Mutating a minibinder against an HTH merR-type domain-containing protein

The target is an HTH merR-type domain-containing protein from Paracoccaceae.

Target sequence: MSKPGMRFRPMLVSQVAEVAGEQRETIRTREKLGVYGFDRPKGWKRYTDLETLVISVHAALKRAVKDDDLAQFGCMLAAKAIMDEWIEDEQGVPYFDEETFQRERFLFFWRDAAGAWTGDIASSVNEIEAQINERIVKSYSDVPIFTTVNLATILKMTLVRMMKVQLKAEASKSGGDQ

Starting binder sequence: MAEIIADLFFENVDDDDYTEEFEKLTEKLYKALEESDNEEFSDEEIDEIYDIVIQIFRILKKRR

Co-folded model of the target and the binder:
């Protein structure tokens, strides 16, 4: 029994750039440097909806926090959160359902004793508060500073932009153009 | 309109899913997406579009 869901056609880098609010050159450079952590087929010119979501989250983090390592860590953590929520069709291909669209997800980050970024995913503000309180109580040697990101807000914006970009591309196809 | 929206964004939409309600919601989605300036959506516009998508999911799910 096939469940209804949402999935987007693979996108060109120009479309991904519009979705993420970045320049094409920036996305290509970051991909070449391994910023996104993708394992893409060699020579593949198009980006999946998951890849586009990760690129968009990275862009949002870069704009919000001027820390390259945090933005990279954050987008990798976001990719894990998204993949853990996806449903699969009978062929194992992931797509979005109503539950995926309604879930709240927060990323939160702190620096460990070695100064490296670490973090976790929470499903509510209450869960973030509880985890922060636990860590504050357990540490007398560090001054913990936490960064919290509402991933669901970034995902909502990204999904809406993907719909807009795909609708624009469809409108340019009038009359069966190739 | 409903066929275009379903083909672009939705999976596993059957011929029986093209009810009057589905057609109204997909037209509403199209208008909301078209009204917005190039990828520049206000918070209210994002919430409206997201809400329409959820309503579409619910009518498709109900028929299963």

Every structure and change in binding described here is a computational prediction, not an experimental observation.

1. The binder's loop residue E11 lies against target R7 and forms a backbone-to-backbone hydrogen bond with target G5. How is the thermodynamic favourability of binding affected by E11D? Prediction: It is essentially unaffected. Aspartate keeps these contacts and adds a salt bridge to R7, perhaps worth little because water competes for the charges. The starting binder remains the parent sequence.

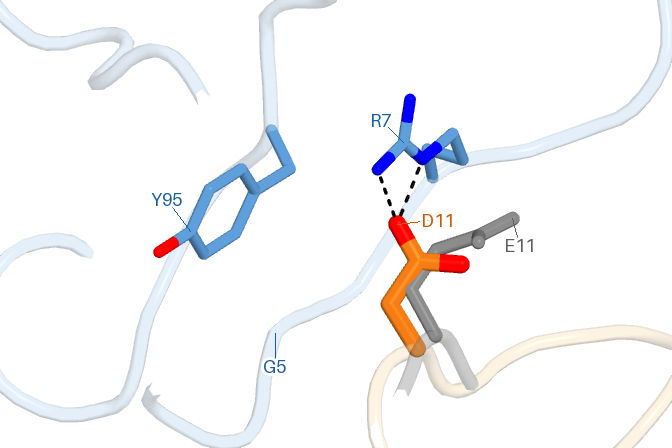
Binder mutation E11D, with the old side chain in gray, the new one in orange, and target G5, R7 and Y95 in blue. The close-ups each come from a single predicted structure, whose polar contacts are dashed; the discussion ignores those that don't recur across predictions.

2. In binder helix 2, L33 touches target M163, K164 and L167; in helix 3, I46 touches target K156 and M157. Does the binder bind the target better with L33K and I46M? Prediction: No, far worse. K33 retains only L167, while M46 meets target M157 and V160. A charge on this largely nonpolar patch is a plausible cause, though this mutant alone cannot separate the mutations.

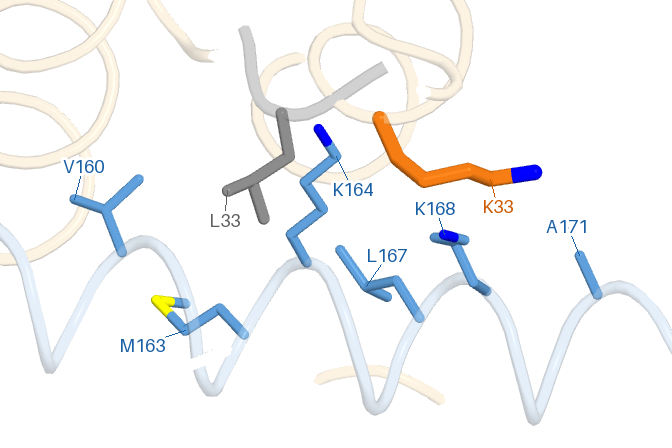
L33K beside target V160, M163, K164 and L167.

3. Binder loop residue E39 contacts target R161, K164 and V165, forms a salt bridge with K168, and sits near the like-charged E18. Is binding to the target lower or higher after E39D? Prediction: Neither; essentially the same. The shorter aspartate stays near E18 but loses the other interactions, suggesting that they contribute little overall.

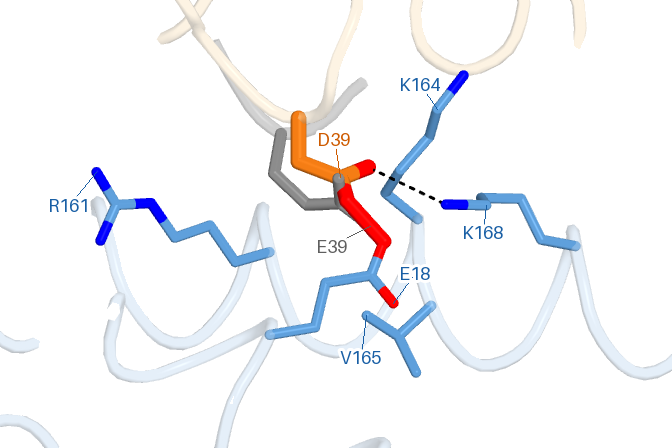
E39D among target E18, R161, K164, V165 and K168.

4. Return to binder E11, beside target G5 and R7. How is the favourability of binding affected by E11V? Prediction: It goes up. Valine preserves the backbone hydrogen bond and nestles against target G5, R7 and Y95. Nonpolar contact with the tyrosine ring probably serves this site better than either acid does. This mutant becomes the parent sequence.

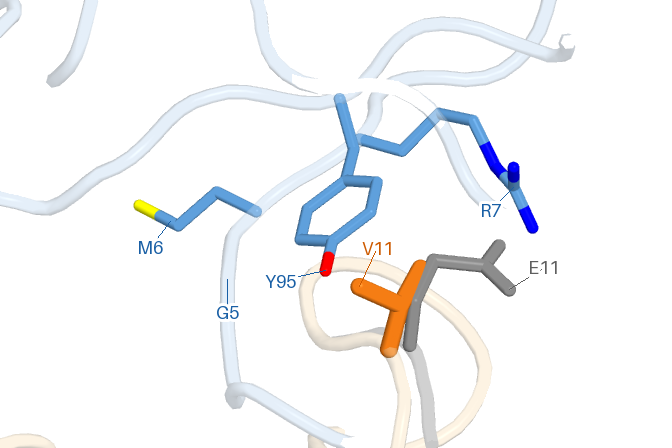
E11V with target G5, M6, R7 and Y95.

5. Binder loop residue E40 grazes target R161, and F57 in helix 3 rests on target G5 and E98. Does the binder bind better with E40P and F57L? Prediction: No, worse. P40 has no lasting target contact, and neighbouring E39 loses its salt bridge; L57 keeps G5 and E98 and adds target F101. Proline may distort the loop, or the aromatic ring may be missed.

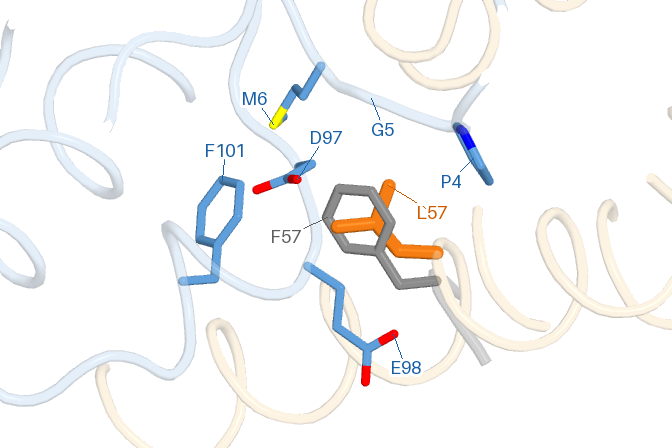
F57L near target G5, E98 and F101.

6. In binder helix 1, D7 brushes target R9, while F9 touches target F8 and M163 and pairs its backbone with that of R7. Is binding lower or higher after D7E and F9W? Prediction: Neither; essentially the same. E7 stays peripheral. W9 adds target M6, L167 and a hydrogen bond to Q166, but binder L8 loses L167 and binder V53 loses M6, so gains and losses may cancel.

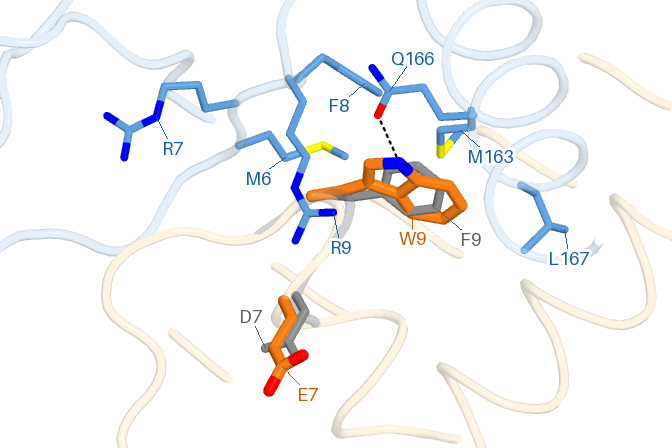
F9W and D7E with target M6, R7, F8, R9, M163, Q166 and L167.

7. Consider binder F57 again, against target G5 and E98. How does F57Y affect the favourability of binding? Prediction: It is about unchanged. Tyrosine adds contact with target P4 and a hydrogen bond to D97, while binder K61 loses its salt bridge to target E98. That may be an even trade.

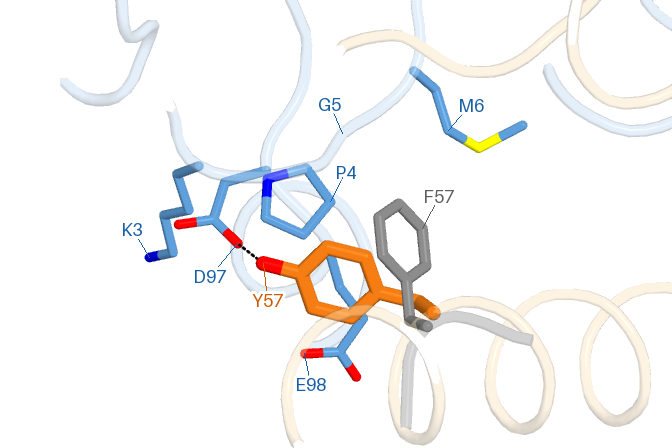
F57Y beside target P4, G5, D97 and E98.

8. L29, in binder helix 2, leans on target M163. Does the binder bind better with L29I? Prediction: No, far worse. The mutant cannot be placed reliably on the target, so its contacts offer no explanation. Isoleucine branches closer to the backbone than leucine and might disturb the packing of the helix.

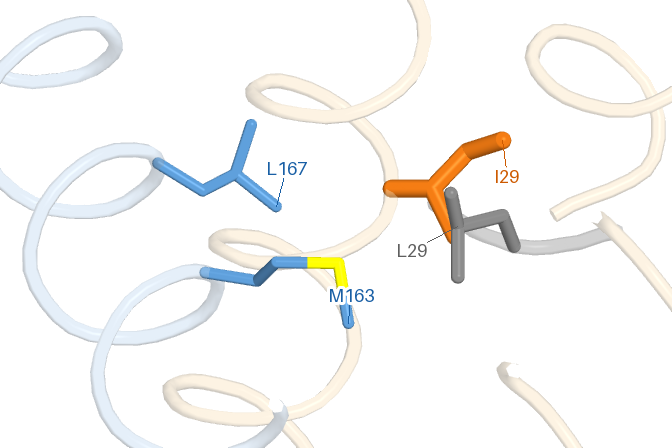
L29I superimposed on the parent sequence's pose, with target M163 and L167.

9. Binder loop residue N12 touches target S2 and K3, hydrogen bonding to the K3 backbone, and L60 in helix 3 meets target P4. Is binding lower or higher after N12G and L60F? Prediction: Higher. G12 only skims the target, while binder F60 and now F57 both lie against P4. Aromatic rings pack well on proline, and glycine may relax the loop; either could account for the gain. Both mutations join E11V in the parent sequence.

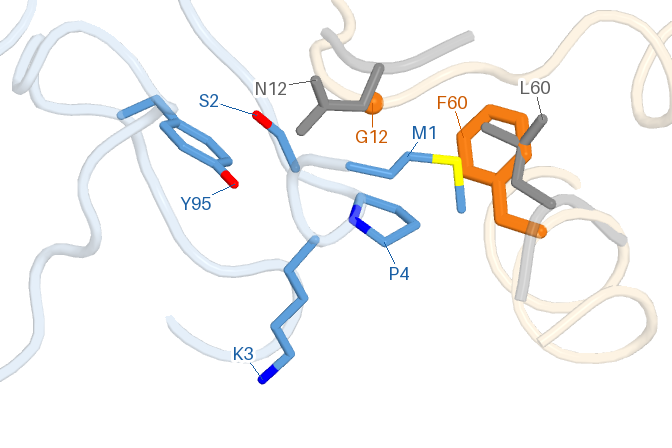
N12G and L60F with target S2, K3, P4 and Y95.

10. Binder loop residue D37 has no persistent contact with the target. How is the favourability of binding affected by D37I? Prediction: It is essentially unaffected. Isoleucine reaches target L167 and K168, but the backbones of binder L33 and S36 lose their hydrogen bonds to target K164, possibly offsetting the new packing.

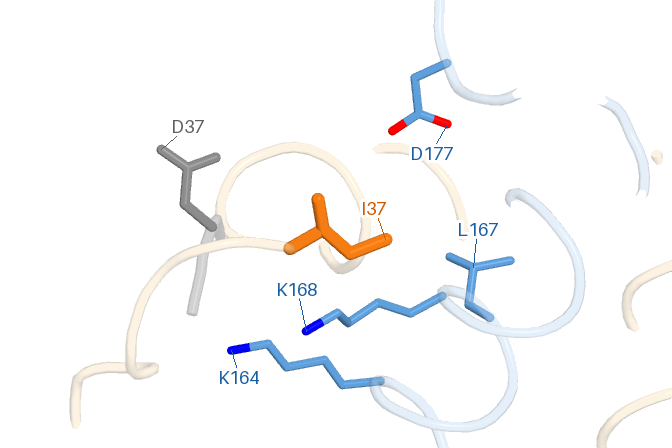
D37I near target K164, L167 and K168, with the old binder superimposed on the new pose.

11. Binder F9 now sits against target F8, M163 and Q166. Does the binder bind better with F9N? Prediction: No, worse. Asparagine keeps M163 and the backbone hydrogen bond to target R7, but loses F8 and Q166. A small polar group probably cannot cover this surface as a ring does.

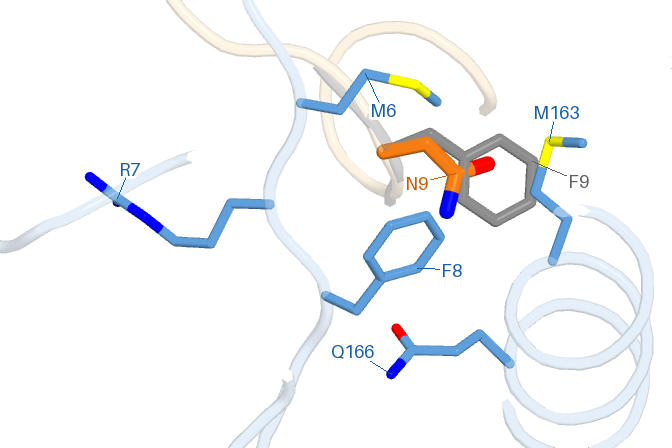
F9N among target R7, F8, M163 and Q166.

12. The backbone of E34, in binder helix 2, hydrogen bonds to target K164, and binder E39 pairs with target K168 close to E18. Is binding lower or higher after E34D and E39K? Prediction: Neither; essentially the same. D34 scarcely reaches K164, and K39 makes no stable contact. The lost interactions appear dispensable.

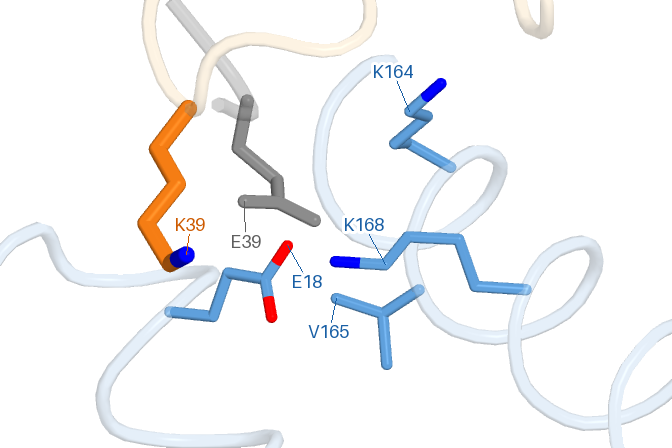
E39K with target E18, K164, V165 and K168.

13. Binder loop residue F41 covers target V160, R161 and K164, and the binder's terminal R64 touches target P4. How do F41L and R64Q affect the favourability of binding? Prediction: It stays about the same. L41 keeps V160 and K164, Q64 hardly meets P4, and binder N38 gains hydrogen bonds to target E18 and the R161 backbone. These may compensate for contacts lost here and at binder L29 and E39.

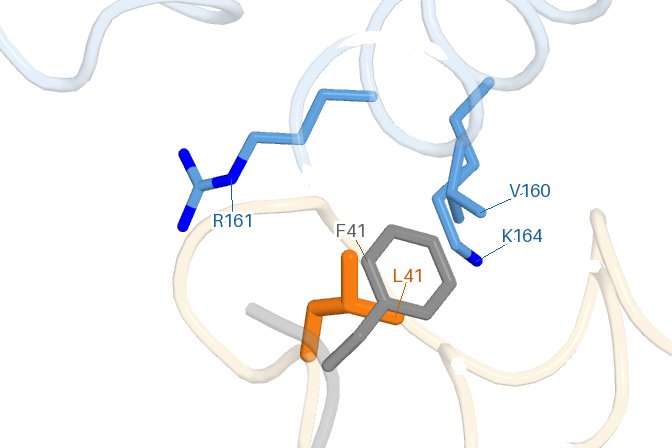
F41L beside target V160, R161 and K164.

14. Now take binder E39 by itself, salt-bridged to target K168 and close to E18. Does the binder bind better with E39K alone? Prediction: No, about the same. Lysine merely brushes target R161. Relief of the repulsion from E18 may balance the lost salt bridge, or, as E39D suggests, this position may matter little.

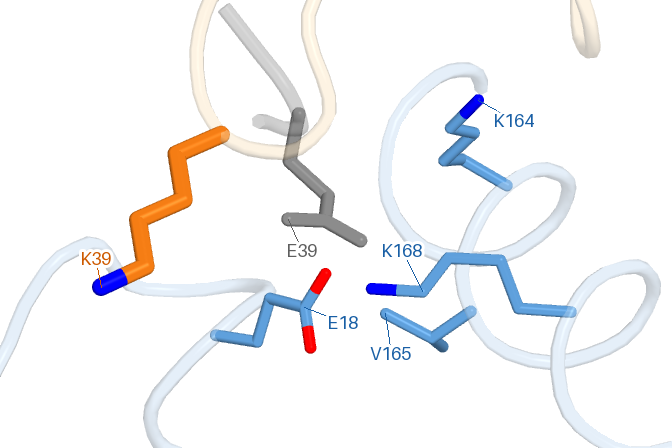
E39K near target E18, K164, V165 and K168.

15. Binder I46 rests against target K156 and M157. Is binding lower or higher after I46M alone? Prediction: Neither; essentially the same. Methionine trades K156 for target V160, keeping a nonpolar side chain on the patch. This points to L33K as the likely cause of the large predicted loss in mutant 2, although the parent sequence has since changed.

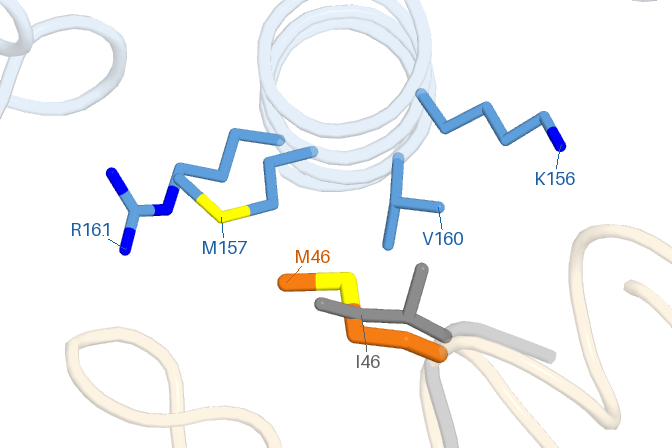
I46M with target K156, M157, V160 and R161.

16. Binder L33 lies across target M163, K164 and L167. How is the favourability of binding affected by L33Y? Prediction: It is essentially unaffected. Tyrosine keeps that packing and reaches target V160, hydrogen bonding to its backbone, while some neighbouring contacts are lost. Its uncharged ring seems to replace leucine adequately where lysine probably does not.

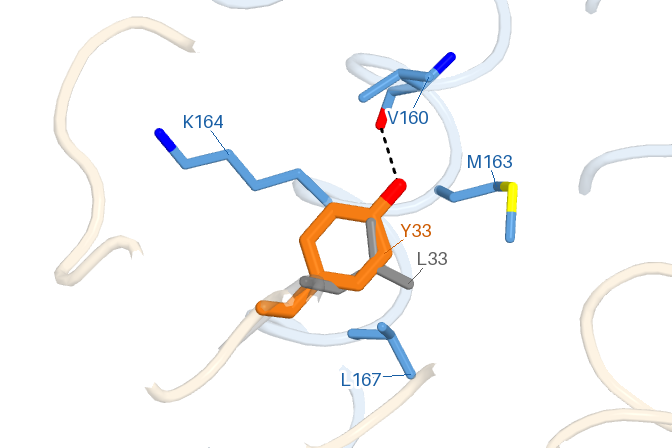
L33Y among target V160, M163, K164 and L167.

17. Binder loop residue F10 presses on target M6, and binder R64 on target P4. Does the binder bind better with F10L and R64M? Prediction: No, worse. L10 only grazes target G5 and M6, M64 has no settled contact, and binder F57 loses P4. Since mutant 13 tolerates replacing R64, the missing F10 ring is the likelier cause, but neither mutation is tested alone.

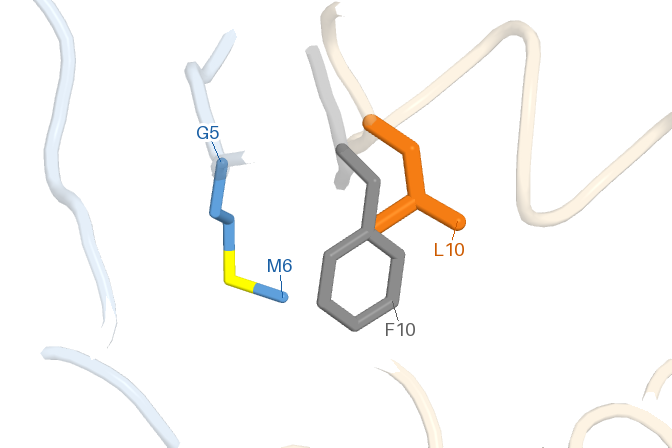
F10L beside target G5 and M6.

18. The ring of binder F9 contacts target F8, M163 and Q166. Is binding lower or higher after F9Y? Prediction: Neither; essentially the same. Tyrosine preserves these contacts and adds a hydrogen bond to the M163 backbone, which may only repay the cost of taking its hydroxyl out of water.

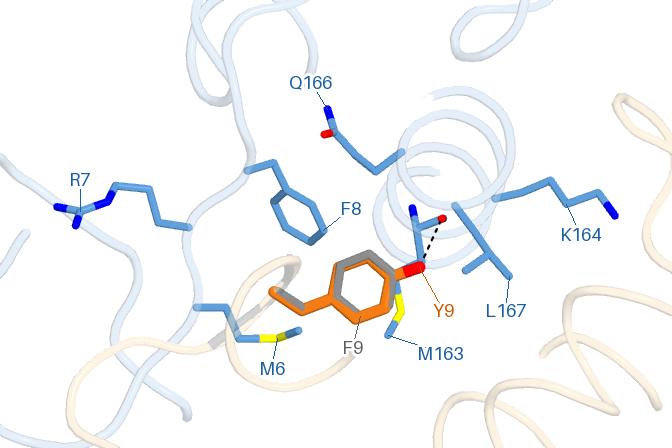
F9Y with target R7, F8, M163 and Q166.

The best design carries E11V, N12G and L60F. It is predicted to bind better than the starting binder, and its interface is modelled with confidence.

Final binder sequence: MAEIIADLFFVGVDDDDYTEEFEKLTEKLYKALEESDNEEFSDEEIDEIYDIVIQIFRIFKKRR

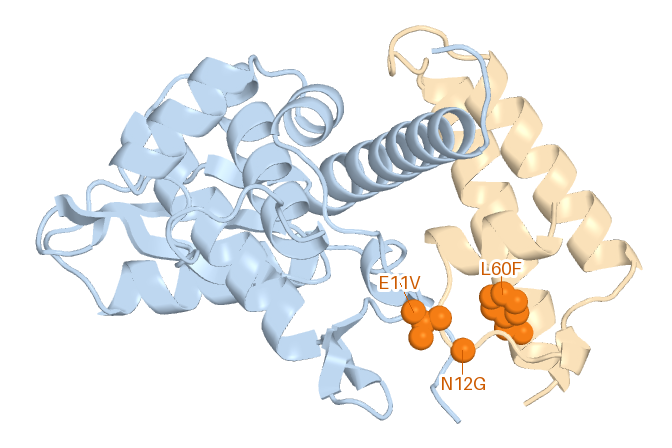
The whole final complex, with the target in pale blue, the binder in pale orange, and side chains that differ from the start as orange spheres.

So what does this target want from a binder? Along the target's N-terminal segment, the predictions favour backbone pairing from binder positions 9 and 11, supported by nonpolar packing. That means an aromatic ring at binder position 9, probably phenylalanine at 10, and valine rather than an acid at 11. They also favour glycine at 12 together with phenylalanine at 60, and accept phenylalanine or tyrosine at 57, with the rings at 57 and 60 against target P4.

On the target helix bearing M157, V160, M163 and L167, the predictions favour leucine at binder position 29, leucine or tyrosine at 33, and isoleucine or methionine at 46. They argue against L29I, F9N and probably L33K, and against the pairs E40P with F57L and F10L with R64M. The charge at binder position 39 seems to matter little, and added hydrogen bonds or salt bridges bring no clear predicted gain on their own. What the predictions mainly favour is a close nonpolar fit.